User: The target is a Roadblock/LAMTOR2 domain-containing protein from Comamonadaceae.

Target sequence: MNRTQALATHQALANRYADLLRRYTEGVDLVAAVIATVDGIEIASQGNKPGVRPAQLAAMASSLLAIAAAAGREVGHGACERLFIETRSGSLLLKPVGRTGELVLCMALSPRAVLAKAFWSADQIGRTLAEV

Starting binder: SPDKVIDELAGGDPERAEKAKRIAREEVEKFREELGIEPEDPVRVRIEFSGGELSLPLVGPLESVLMVLIALAALAAAN

All structures and outcomes discussed here are computed predictions, not experimental measurements.

What does E29R do? Binder E29, in helix 2, has no lasting contact with the target.

Advisor: Predicted affinity stays about level. R29 makes no lasting contact either, which probably explains why reversing the charge matters so little. The starting binder remains the reference, the design on which mutants are built until one improves on it.

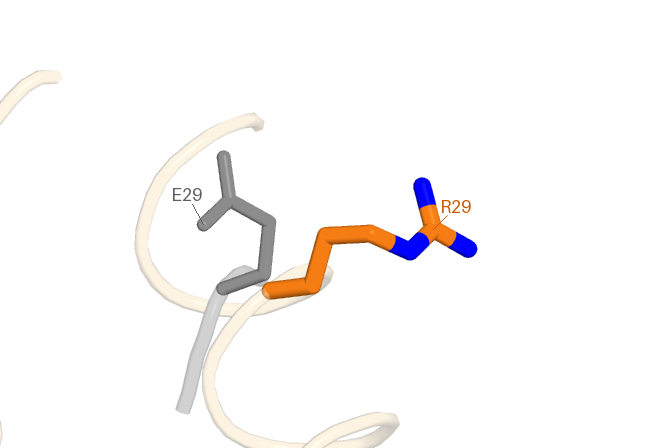
E29R, with the old side chain gray and the new one orange; target residues, blue in close-ups, are too distant to appear here. Here and below, any dashes link polar atoms that lie close in one sampled model; some don't hold up in repeat predictions, and the text doesn't count them.

User: Binder L72, in helix 3, rests against target A71, E74 and V75. What about L72T?

Advisor: There is little change in predicted affinity, and the reference stands. T72 reaches only target A71, so leucine's other contacts appear dispensable.

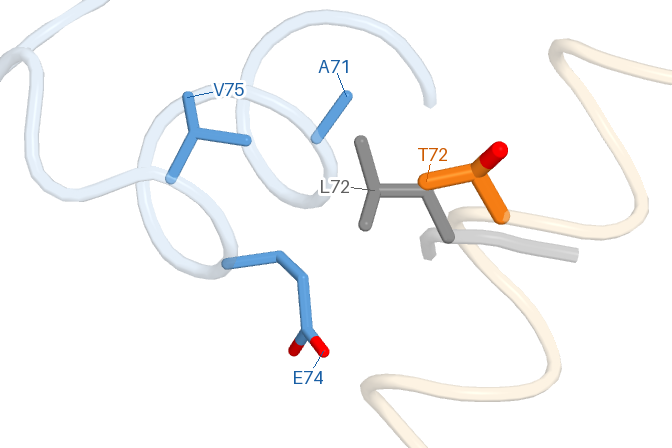
L72T beside target A71, E74 and V75.

User: And V43H, in strand 1, where the valine sits against target T87?

Advisor: Predicted affinity falls, so valine stays. The mutant cannot be placed reliably on the target, leaving its contacts unknown. A bulkier, more polar ring may fit poorly where a compact, strand-favoring side chain sat.

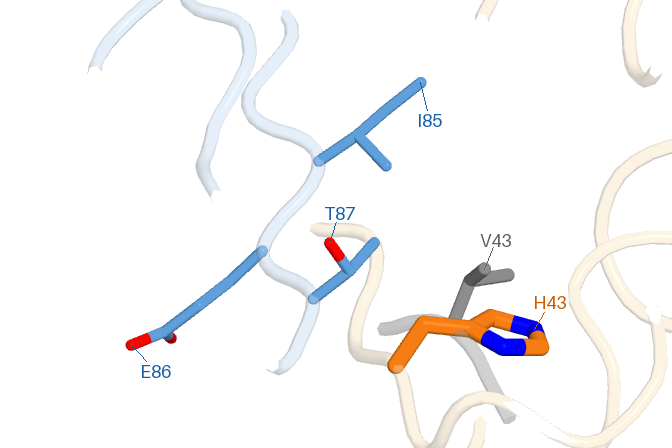
V43H with target I85, E86 and T87.

User: Binder R44, in strand 1, pairs its backbone with that of target E86. How does R44K fare?

Advisor: It leaves predicted affinity about the same and is not kept. The backbone hydrogen bond survives, although binder L72 loses touch with target V75. Lysine, also long and positive, seems an adequate stand-in.

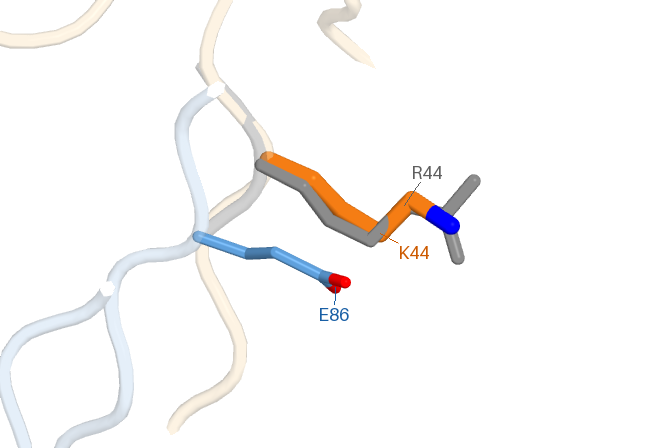
R44K opposite target E86.

User: What happens with I70W? This helix 3 isoleucine touches target I67.

Advisor: Predicted affinity hardly moves, and the reference is unchanged. W70 spreads across target S63, L64 and I67, but binder F31, L72 and A76 lose their respective contacts with target I67, V75 and E74. The gains and losses may cancel.

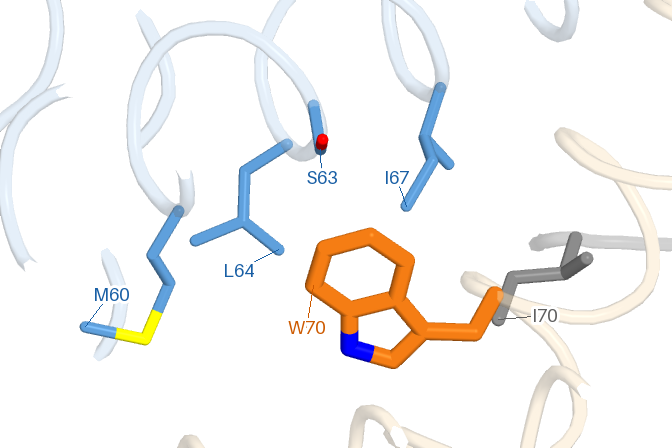
I70W with target M60, S63, L64 and I67.

User: Binder F49, in strand 1, lies against target G72, H77, A79 and C80. What does F49P do?

Advisor: Predicted affinity rises, and this mutant becomes the reference. P49 retains only target H77, and binder I47 loses target L83, so the contacts do not explain the gain. Proline restricts the backbone and might hold the end of the strand in a suitable shape.

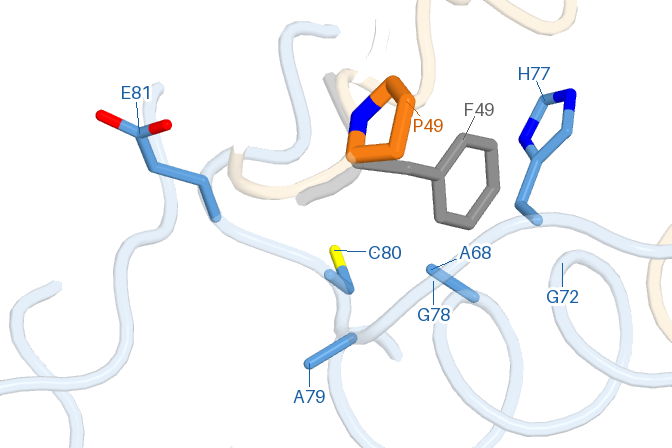
F49P near target G72, H77, A79 and C80.

User: How about E53K, at a binder loop position with no persistent target contact?

Advisor: The substitution raises predicted affinity and joins F49P in the reference. K53 has no persistent partner either. Longer-range electrostatics could contribute, but no direct contact accounts for the result.

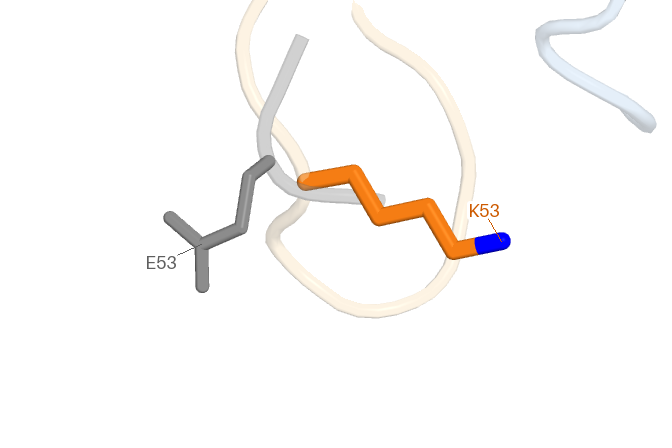
E53K, with no target residue near enough to draw.

User: Binder I47, in strand 1, now leans on target A68. What comes of I47V?

Advisor: A rise in predicted affinity, so V47 is carried forward too. It still meets target A68. Valine keeps the branched, hydrophobic character with one carbon fewer, perhaps letting the strand settle more comfortably against the target helix.

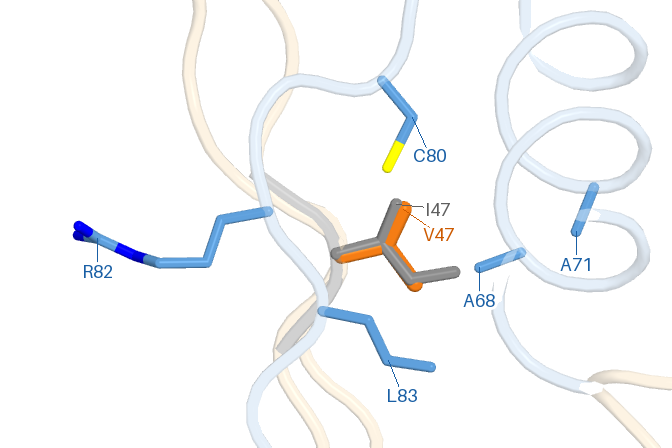
I47V among target A68, A71, C80, R82 and L83.

User: And A73M, where the helix 3 alanine contacts target I67?

Advisor: Predicted affinity falls sharply, and the mutant is set aside. Its position on the target is too uncertain to assign contacts. Alanine probably allows a close approach between helices that the longer methionine obstructs.

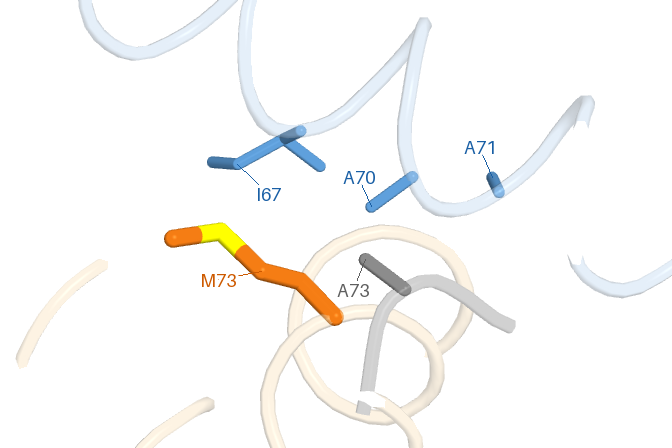
A73M facing target I67, A70 and A71.

User: Binder loop residue S50 hydrogen-bonds to the backbone of target A79 through both its backbone and its side chain. What does S50W change?

Advisor: It brings a large fall in predicted affinity, so serine stays. W50 lies against target G72 and H77, without the bonds to A79. Binder V47 shifts from target A68 to C80, binder P49 shifts from target H77 to E81, and the reference's salt bridge between binder R16 and target E74 breaks. The large ring seems to remove a polar anchor and displace the adjoining strand.

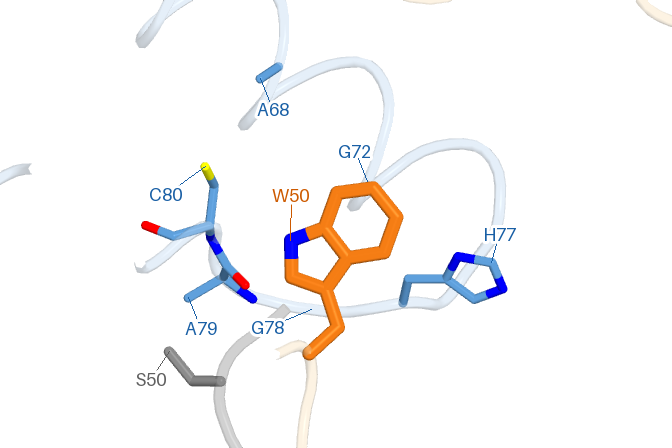
S50W near target G72, H77 and A79, with the old binder overlaid on the new pose.

User: What about R44Q, at the strand 1 position that pairs with the backbone of target E86?

Advisor: Predicted affinity falls, and arginine is retained. Q44 keeps the pairing, but binder S50 loses its side-chain hydrogen bond to target A79. Since lysine was tolerated in the starting binder, positive charge near the target's acidic E86 may help.

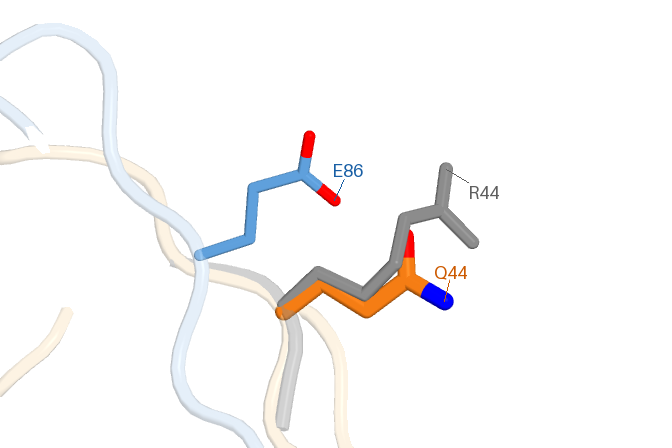
R44Q opposite target E86.

User: Further along that strand, R46 shares a backbone hydrogen bond with target F84. How does R46K do?

Advisor: This mutant's predicted affinity falls, so the reference holds. K46 makes the same backbone bond, and the contacts offer no explanation for the loss.

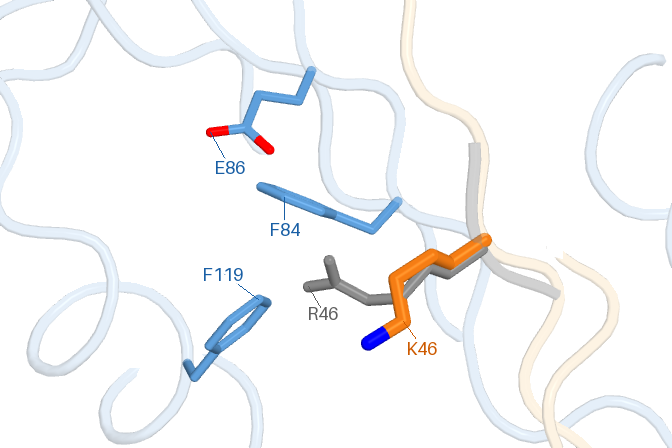
R46K with target F84, E86 and F119.

User: What does V43N do to the strand 1 valine that rests on target T87?

Advisor: Predicted affinity falls steeply, and the substitution is dropped. No trustworthy bound arrangement emerges. Together with V43H, this suggests that the position needs a nonpolar, strand-favoring residue, since even the modestly sized asparagine fares badly.

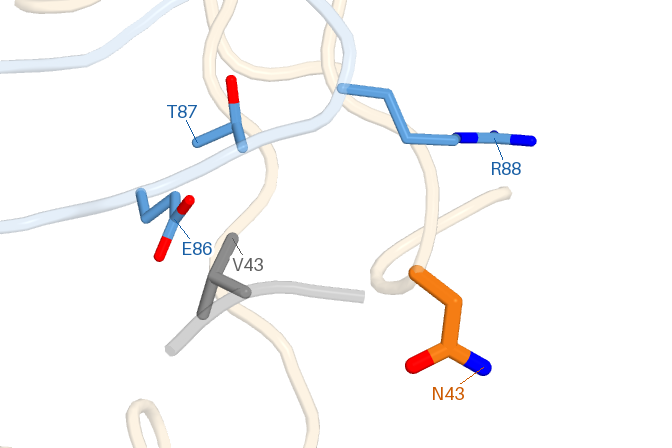
V43N overlaid on the earlier design's pose, beside target E86, T87 and R88.

User: And L72K, replacing the helix 3 leucine that meets target A71, E74 and V75?

Advisor: The fall in predicted affinity is large, so leucine stays. K72 touches only target A71. Binder D41 and P42 gain contacts with target R88, while binder R16, E34 and V47 lose target E74, M60 and A68, respectively. Threonine gave up the same local contacts harmlessly in the starting binder, so the likelier problem is a long, charged side chain disturbing the wider fit.

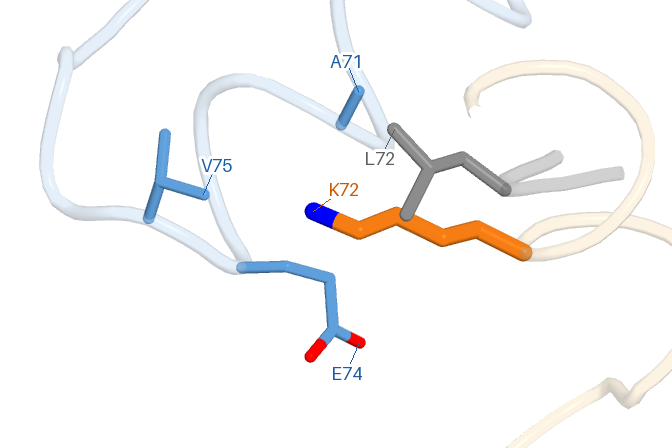
L72K with target A71, E74 and V75, the old binder superimposed on the new pose.

User: Binder loop residue K53 only grazes target G76 and H77 in the reference. What about K53R?

Advisor: Predicted affinity is essentially unchanged, and lysine remains. R53 adds a hydrogen bond to the backbone of target H77, but competition from water may leave it little net value.

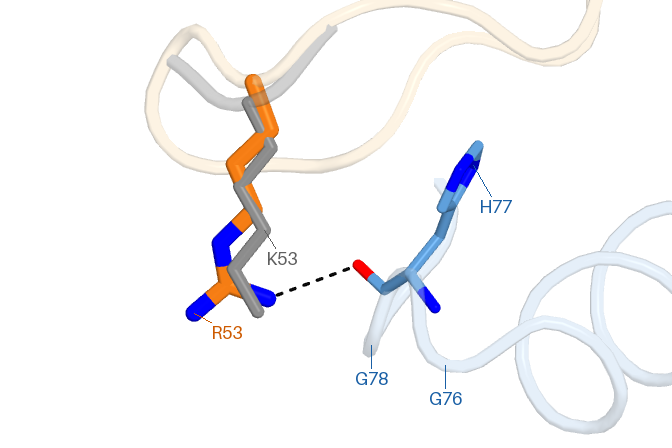
K53R beside target G76, H77 and G78.

User: Its loop neighbor L54 just brushes target H77. What follows from L54G?

Advisor: Predicted affinity rises, making this mutant the reference. G54 has no stable target contact, but binder P42 now meets target R88, and binder L56 meets target A71. Glycine may let the loop bend so that other residues sit closer.

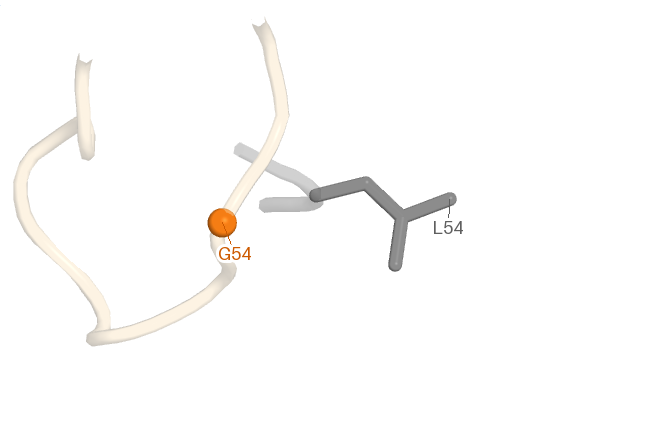
L54G, with the old binder overlaid on the new pose and no target residue close enough to show.

User: How does R46K fare on this reference, where the strand 1 arginine still pairs with target F84?

Advisor: Here predicted affinity holds roughly steady, and the substitution is not adopted. The backbone bond again persists. Lysine was unfavorable before L54G, so its effect may depend on context or reflect variability in the predictions.

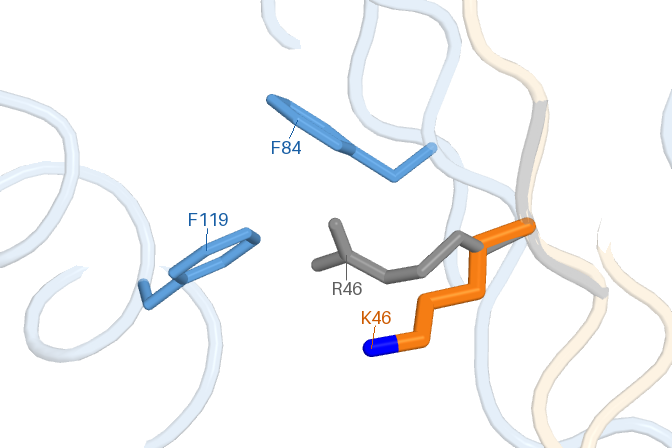
R46K with target F84 and F119.

User: Binder P49, in strand 1, touches target H77. What does P49W do?

Advisor: Predicted affinity falls, and proline stays. W49 hydrogen-bonds to the backbone of target A68 and contacts target G72 and H77 through C80. Binder V45 and V47 gain target L83, but binder R16, E34 and V47 lose target E74, M60 and A68, respectively. Both aromatics tried here touch more of the target than proline yet fare worse, suggesting that backbone shape and overall fit outweigh local contact.

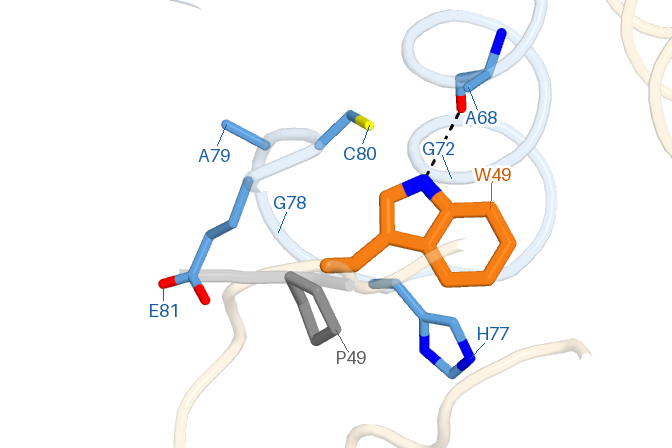
P49W near target A68, G72, H77 and C80.

User: Which design is best overall, and what does this target want from a binder?

Advisor: The best carries I47V, F49P, E53K and L54G, and its predicted affinity is far above that of the starting binder.

Final sequence: SPDKVIDELAGGDPERAEKAKRIAREEVEKFREELGIEPEDPVRVRVEPSGGKGSLPLVGPLESVLMVLIALAALAAAN

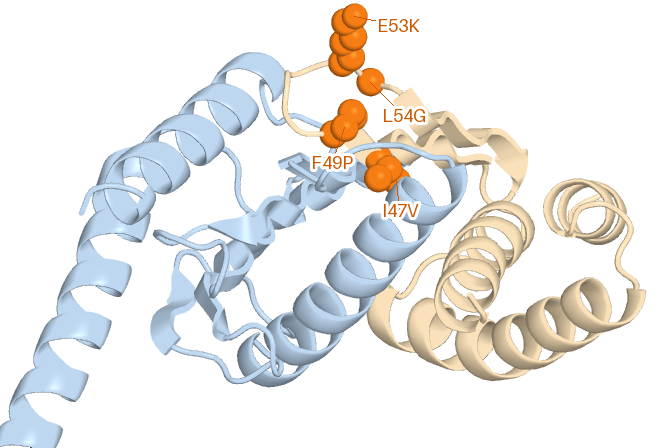
The final complex, with the target pale blue, the binder pale orange and the side chains that differ from the start as orange spheres.

The predictions favor a binder strand that pairs its backbone with target E81, R82, F84 and E86. Compact hydrophobic residues suit binder positions 43, 45 and 47, facing target T87, I85 and A68. Between them, positive charge appears useful at 44, and arginine is the safer choice at 46. Binder D41 and E48 form salt bridges with target R88 and R82, while the small, polar binder S50 anchors to target A79. Around that anchor, the predictions favor proline at 49, a basic residue at 53 and glycine at 54, although these touch the target little.

The target helix takes mostly hydrophobic partners. Binder F31 and L35 cover target M60, and binder F31, L69, I70 and a small A73 surround target I67. Binder L56 and L72 meet target A71, while binder R16 and N79 give target E74 polar partners. Many of these positions were never varied, so their roles rest on the modelled structure alone.

The predictions argue against polar replacements at binder 43, aromatic bulk at 49 or 50, lysine at 72 and a long side chain at 73.